A minibinder for a Streptacidiphilus acyl carrier protein

The surface that the binder covered on this Streptacidiphilus acyl carrier protein combined a largely hydrophobic helical patch, a neighboring loop and a tryptophan near the end of the chain. The binder was a 69-residue miniprotein built from two helices and a short tail. All structures and all shifts in binding described here came from computation, and none was checked by measurement.

Target sequence: MHTAPWDQKFERTVRAALPYLEPDEPLLPATSLTDCGLDSMGMIQLTEVLERTYGVSFPPGTMPTTAFSSAGTLWGAVQTARVTQQLDAADGSGGRRSAGSAGGAAARAGHLAQPWLP

Starting binder sequence: SERAARLNRRHQELKREYRAIMRARREVRGGSGGARRAVERRLDRFQRQAREYEAALDRYMRERFEGPA

Here is the predicted structure of the unmutated complex.
């Protein structure tokens, strides 16, 4: 039974970036991604995979690290980019737009997920 | 991006080196002082390399997610 607010592509992509989320543990909109092991390199790679998977762009400065707070906030950022960029394509402009900016400072990710650090 | 790919390769290299160092530490437990000091020097080098990686990653994170300075 499919009960997640997102599709299976999102589910697989996000789970691959979460080493501490067990296979039988649900990924919920409130699930904290950093508590499940998402670190800075994970955010970089996850963003790139999401861009390819959904055909969207997240130009520098348009998706703050707070978008990675939970699975729900990340899905929201993806959906906003999809809607915005589909509307731009329907207008025939093809221009890229910054979909959003939260001006929060990038929090250092990778607390306990980087075992080589003391 | 090419920067991200380089950072990822460096990350994987450092993970492998850390695991190798931890194995070497276990293997020299109770061994000669020279063998133990060699592992300690290897760990010191690793820590410098890890700090350099962290600085490069932090710079990329700021540029990618905070925008240009």
């Amino acid at each position: 039974m499919h009960t997640a607010p997102w599709d299976q592509k999102f589910e697989r992509t996000v789970r691959a970036a979460l080493p501490y989320l067990e296979p039988d543990e649900p990924l919920l909109p409130a699930t904290s991604l950093t508590d499940c092991g998402l670190d800075s390199m994970g955010m970089i790679q996850l963003t790139e995979v999401l861009e390819r998977t959904y055909g969207v762009s997240f130009p520098p400065g348009t998706m703050p690290t707070t978008a990675f707070s939970s699975a729900g906030t990340l899905w929201g950022a993806v959906q906003t980019a999809r809607v915005t960029q589909q509307l731009d394509a329907a207008d025939g402009s093809g221009g890229r737009r910054s979909a959003g900016s939260a001006g929060g400072a990038a929090a250092r990710a990778g607390h306990l997920a980087q075992p080589w650090l003391p | 991006s090419e920067r991200a790919a380089r950072l990822n390769r460096r990350h994987q290299e450092l993970k492998r080196e850390y695991r190798a160092i931890m194995r070497a530490r276990r293997e020299v437990r109770g061994g000669s002082g020279g063998a133990r000091r060699a592992v300690e020097r290897r760990l010191d080098r690793f820590q410098r390399q890890a700090r350099e990686y962290e600085a490069a990653l932090d710079r990329y994170m700021r540029e990618r997610f905070e925008g240009p300075a």

In the starting model, binder residues L7, N8 and H11 on the first helix lay against the target's M41, while H11, Y18, F46, A50 and Y53 surrounded the target's W116. Farther along the second helix, L57, Y60 and M61 covered the target's S40, M43 and I44, followed by R64 and F65 near the target loop. Each candidate was made from the best design so far, called the template, and compared with it.

The first candidate carried H11W/L57S. Binder H11 had rested against the target's M41 and W116, and binder L57 against its S40. The pair of changes gave what was likely a far poorer binder than the template, and it was dropped. No reliable bound arrangement emerged. Tryptophan may have crowded its neighbors, or serine may have removed needed nonpolar surface, but the effects could not be separated.

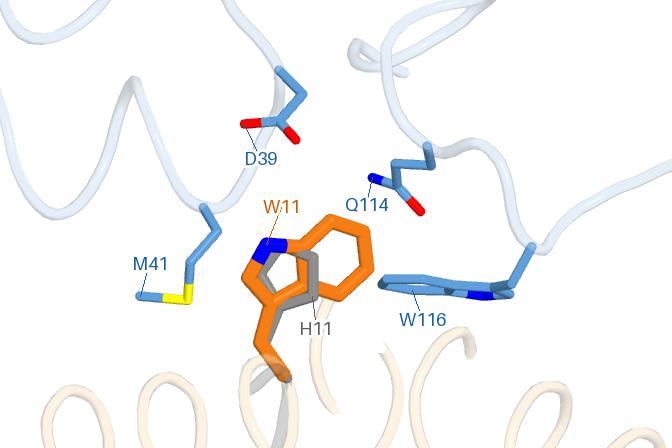
H11W is shown with the target's D39, M41, Q114 and W116, the old side chain in gray, the new one in orange and target residues in blue. Each close-up shows one of several predicted models, with close polar atoms joined by dashes; only those that persist from model to model count as bonds in the text.

E63L replaced a glutamate late in the binder's second helix that only grazed the target's P60 and G61. It left the binder about equally good in the prediction, so the template stayed. Leucine remained just as peripheral, which suggests that exchanging charge for a nonpolar group gained little without closer contact.

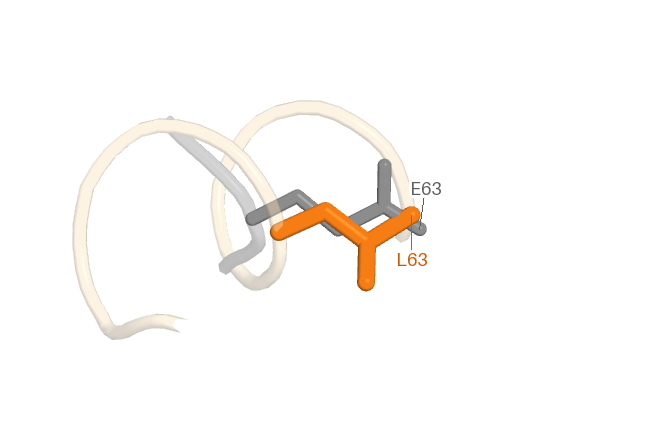
E63L is shown with no target residue near enough to draw.

M61V shortened a second-helix side chain that lay across the target's S40, M43 and I44. The M61V form was predicted to grip the target less tightly and was set aside. Its position on the target became uncertain. Valine probably lacked methionine's reach, and its branching next to the backbone also suits a helix less well.

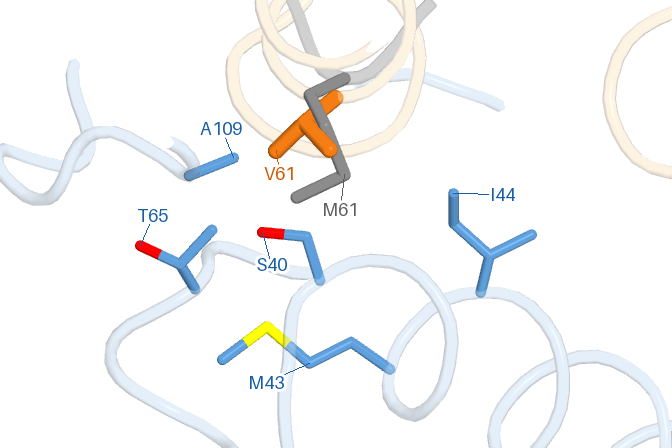
M61V is shown with the target's S40, M43, I44, T65 and A109.

M61F put an aromatic ring in place of the same methionine, over the same target patch. Under M61F, computed affinity held steady, and methionine was retained. Phenylalanine kept the old contacts and reached the target's T65, while binder R62 came near the like-charged target R108. Taken with valine, this suggested that the site needed a long nonpolar side chain but tolerated different shapes.

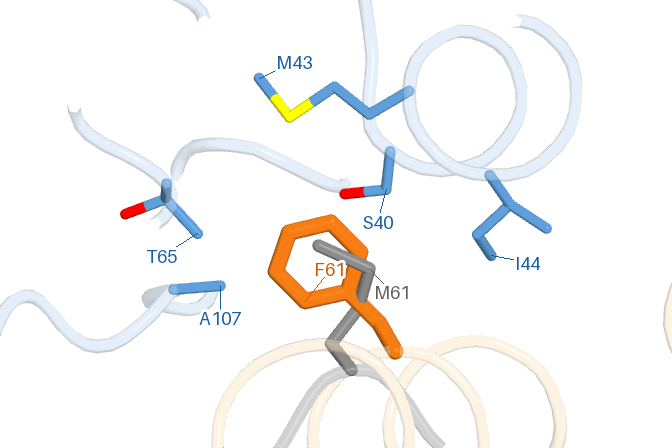
M61F is shown with the target's S40, M43, I44, T65 and A107.

Y18W enlarged a ring on the binder's first helix that leaned on the target's W116. Relative to the template, it made an equivalent binder in the prediction and was not kept. Tryptophan touched the target's L117 as well as W116, but tyrosine apparently already supplied enough aromatic surface.

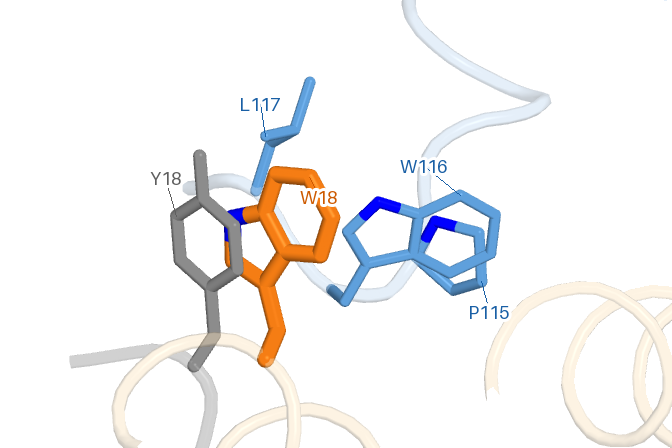
Y18W is shown with the target's P115, W116 and L117.

E66I changed a glutamate in the binder's tail that sat against the target's A106. Predicted binding improved greatly, and this candidate became the template. The binder shifted on the target, and I66 settled along target residues G61, T62, M63 and P64, forming backbone-to-backbone hydrogen bonds with the target's M63 and T65. Isoleucine favors an extended backbone and is easier to bury than a charged group, so it plausibly helped the tail pair with this loop like a short strand.

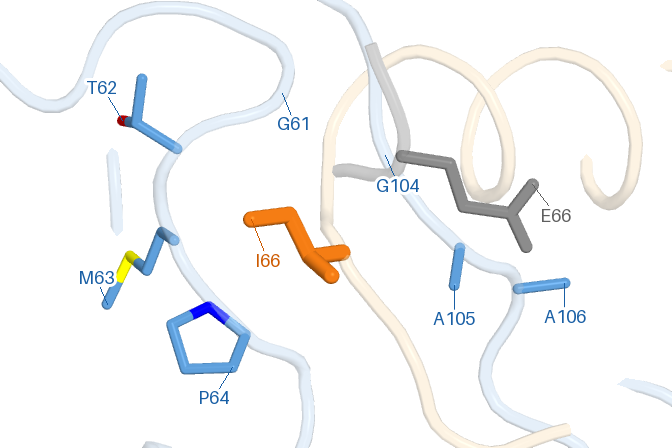
E66I is shown with the target's G61 to P64 and G104 to A106.

The next candidate carried E63I/I66E. Binder E63 had skimmed the target's P60 and G61, while I66 had lain along the target loop with its backbone hydrogen bonded. The result was likely a much poorer binder than the template, which stayed in place. The binder shifted again: I63 remained marginal, and E66 only brushed the target's G61, S101 and G104. Losing the loop pairing would fit the earlier single change at position 66, although a cost from I63 could not be excluded.

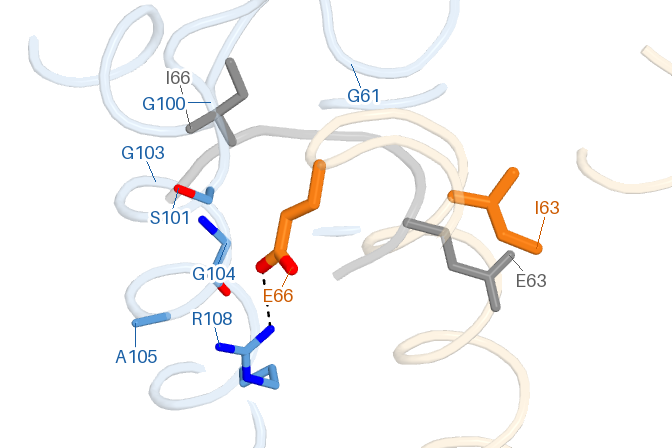
E63I/I66E is shown with target residues including G61, S101, G104 and R108.

A50Q lengthened a small second-helix residue that touched the target's W116. It left an equally good binder by prediction and was not adopted. Glutamine still met W116, though the binder moved on the target. The site seemed able to accommodate a longer polar side chain without profiting from it.

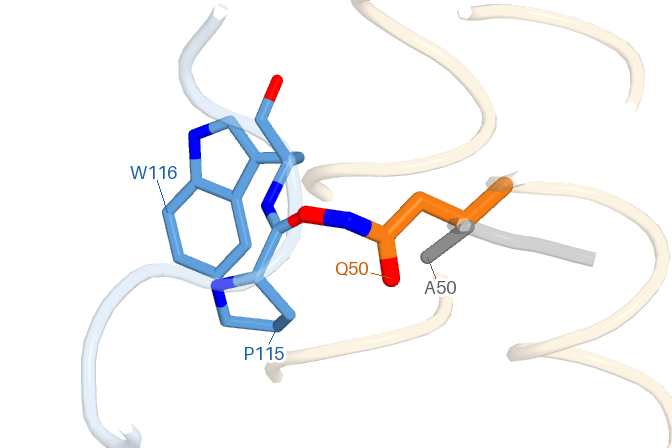
A50Q is shown with the target's P115 and W116.

Y18W was then tried on the template containing I66. Here binder Y18 contacted the target's W116, L117 and P118 and hydrogen bonded to the W116 backbone. The Y18W form was expected to grip the target about as tightly, so tyrosine stayed. Tryptophan lost the hydrogen bond and lay against the target's P115 and W116, while binder K15 also came onto W116. One set of contacts may simply have offset the other.

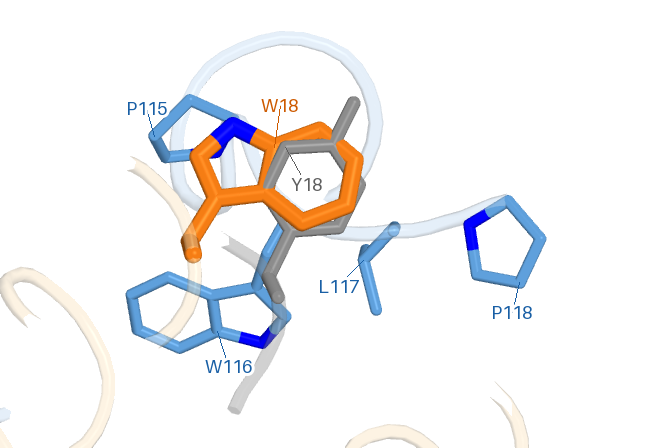
Y18W is shown with the target's P115, W116, L117 and P118.

R64P altered the end of the binder's second helix. Arginine there formed a salt bridge with the target's E51, a hydrogen bond to the backbone of its F58, and a backbone-to-backbone bond with its G61. Under R64P, predicted affinity went down sharply, and the change was discarded. The model offered no dependable placement. Proline has neither a positive charge nor a backbone NH, and it strains helices, so both the polar network and the local shape could have suffered.

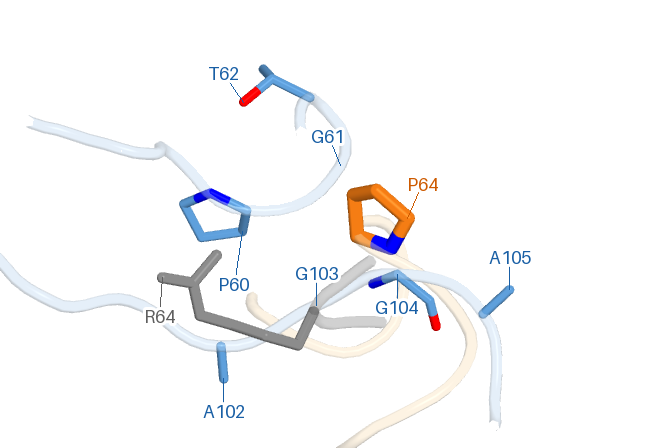
R64P is shown with the target's P60 to T62 and A102 to A105.

E63W returned to the binder glutamate at the fringe of the target's P60 and G61. Relative to the template, it made a better predicted binder and was carried forward. W63 lay against P60, and its backbone hydrogen bonded to that of G61. Aromatic rings stack well on proline, and the broad indole probably reached a surface that leucine and isoleucine, both tried in other backgrounds, had only skirted.

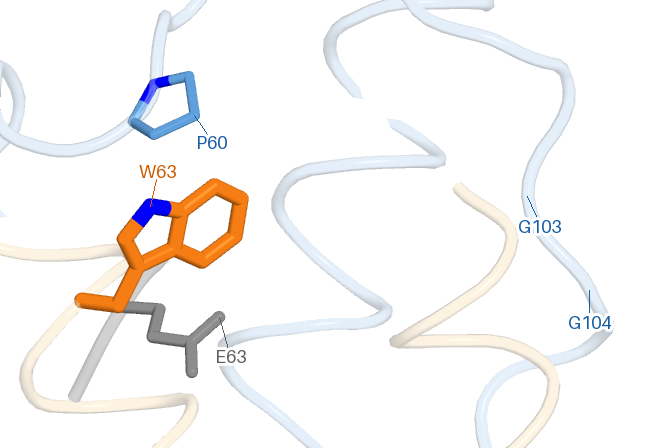
E63W is shown with the target's P60, G103 and G104.

N8D/G67M changed both ends of the binder. N8 in the first helix touched the target's M41 and hydrogen bonded to its Q45, while G67 in the tail had only slight contact with the target's T65. Computed binding improved, and the pair entered the template. D8 kept asparagine's contacts, and M67 merely grazed the target's T65 and A109. These contacts did not explain the gain, and neither change was tested alone.

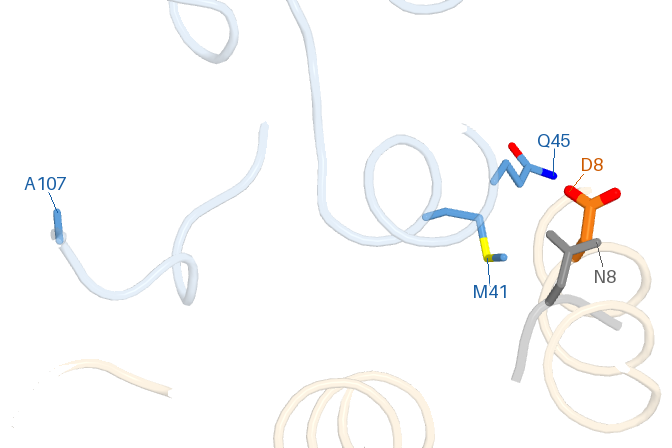
N8D is shown with the target's M41, Q45 and A107.

A5R replaced a first-helix alanine that had no consistent contact with the target. The candidate was likely on par with the template as a binder and was not kept. Arginine found no steady partner either, presumably leaving its charge in solvent.

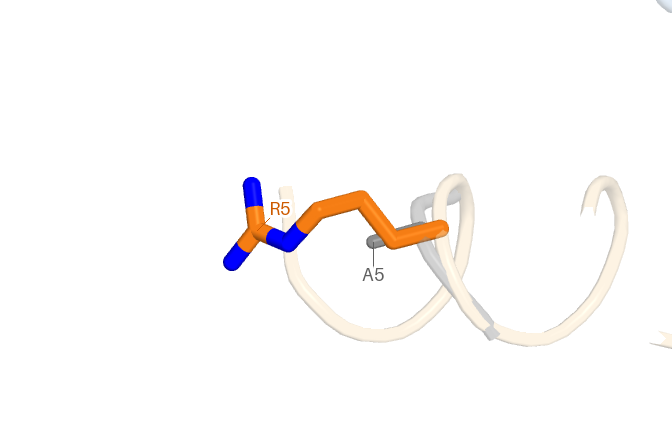
A5R is shown with no target residue within drawing range.

A4P/H11K changed the binder's first helix, where A4 lightly touched the target's M41, I44 and E48, and H11 rested on its W116. The pair left predicted binding about as strong, and the template was unchanged. P4 sat against I44, and K11 made a salt bridge with the target's D39 while contacting M41 and W116. However, binder S1 lost its backbone hydrogen bond to E48, so gains and losses may have cancelled.

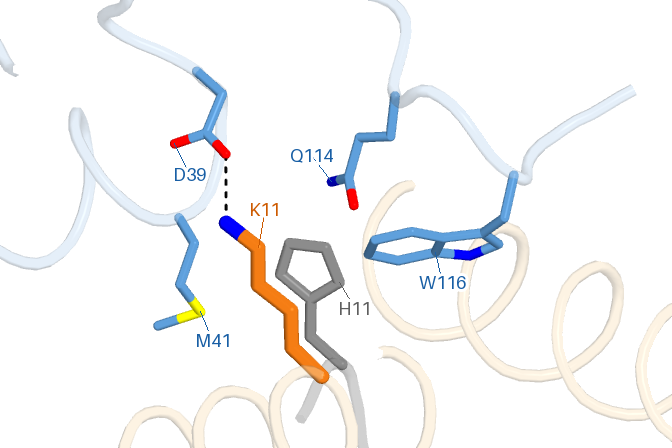
H11K is shown with the target's D39, M41, Q114 and W116.

F65L removed the ring at the start of the binder's tail, which nestled among the target's M43, I44, M63, T65 and F68. The F65L form was predicted to grip far less tightly and was rejected. No convincing complex was obtained. Leucine is also hydrophobic, so the pocket probably needed phenylalanine's size and flat shape in particular.

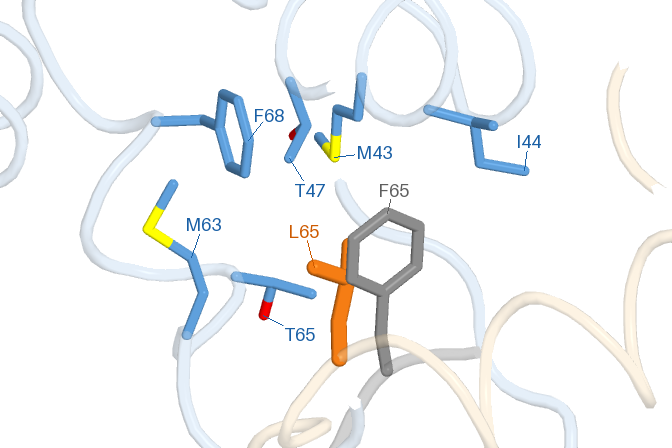
F65L is shown with the target's M43, I44, T47, M63, T65 and F68.

H11K/F46W changed a residue on each binder helix, both of which contacted the target's W116. Under these changes, modelled affinity held steady, and neither was retained. Both new side chains still met W116, and K11 again paired with the target's D39. That salt bridge had now appeared in two candidates without a net benefit, perhaps because exposed charges are already well solvated, though the accompanying changes could have masked one.

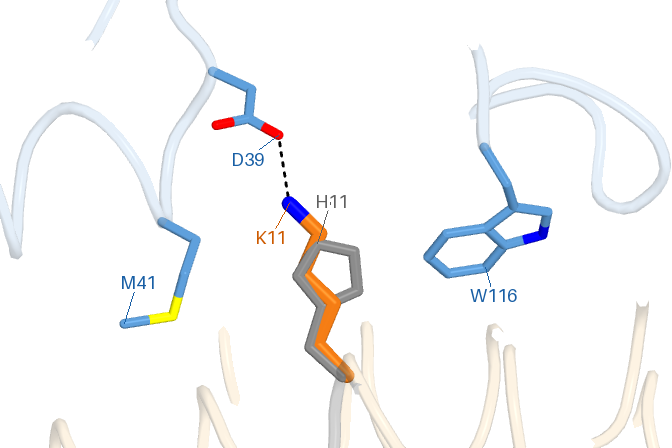
H11K is shown with the target's D39, M41 and W116.

R51D reversed the charge of a second-helix binder residue with no lasting target contact. Relative to the template, it made an equivalent predicted binder, so arginine remained. Aspartate also stayed clear of the target, which probably explains why the charge mattered so little.

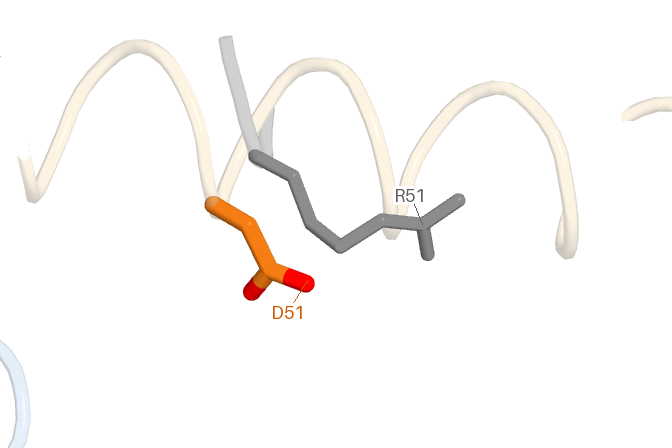
R51D is shown with no target residue close enough to appear.

The best design overall was the template carrying N8D/E63W/E66I/G67M. It was predicted to bind far better than the starting design, with a confidently modelled interface.

Final binder sequence: SERAARLDRRHQELKREYRAIMRARREVRGGSGGARRAVERRLDRFQRQAREYEAALDRYMRWRFIMPA

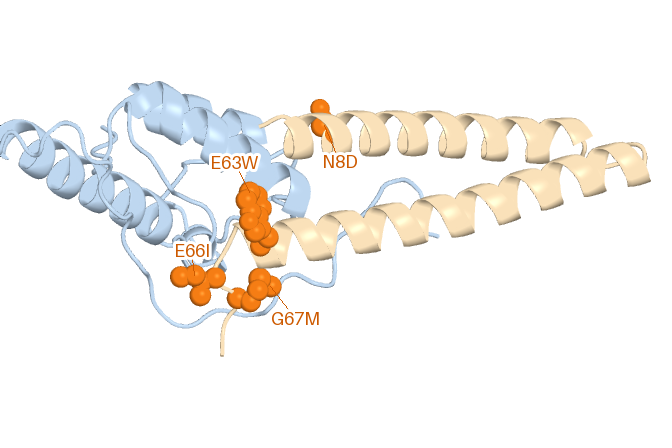
The final complex is shown with the target in pale blue, the binder in pale orange and the side chains that differ from the start as orange spheres.

The predictions favored a binder anchored by positions 61 to 66. They favored a long nonpolar side chain at 61, methionine or phenylalanine, over the target's S40 and I44, and tryptophan at 63 against its P60. They also favored arginine at 64 facing the target's E51, phenylalanine at 65 in the pocket around its M43, M63 and F68, and isoleucine at 66, with the backbone paired to the target loop. Aspartate at 8 and methionine at 67 were supported only as a pair.

The binder residues around the target's W116 kept their contact through several substitutions, but larger rings there brought no predicted gain, and neither did charge changes away from the interface. The predictions argued against valine at 61, proline at 64, leucine at 65, glutamate at 66, and tryptophan at 11 combined with serine at 57.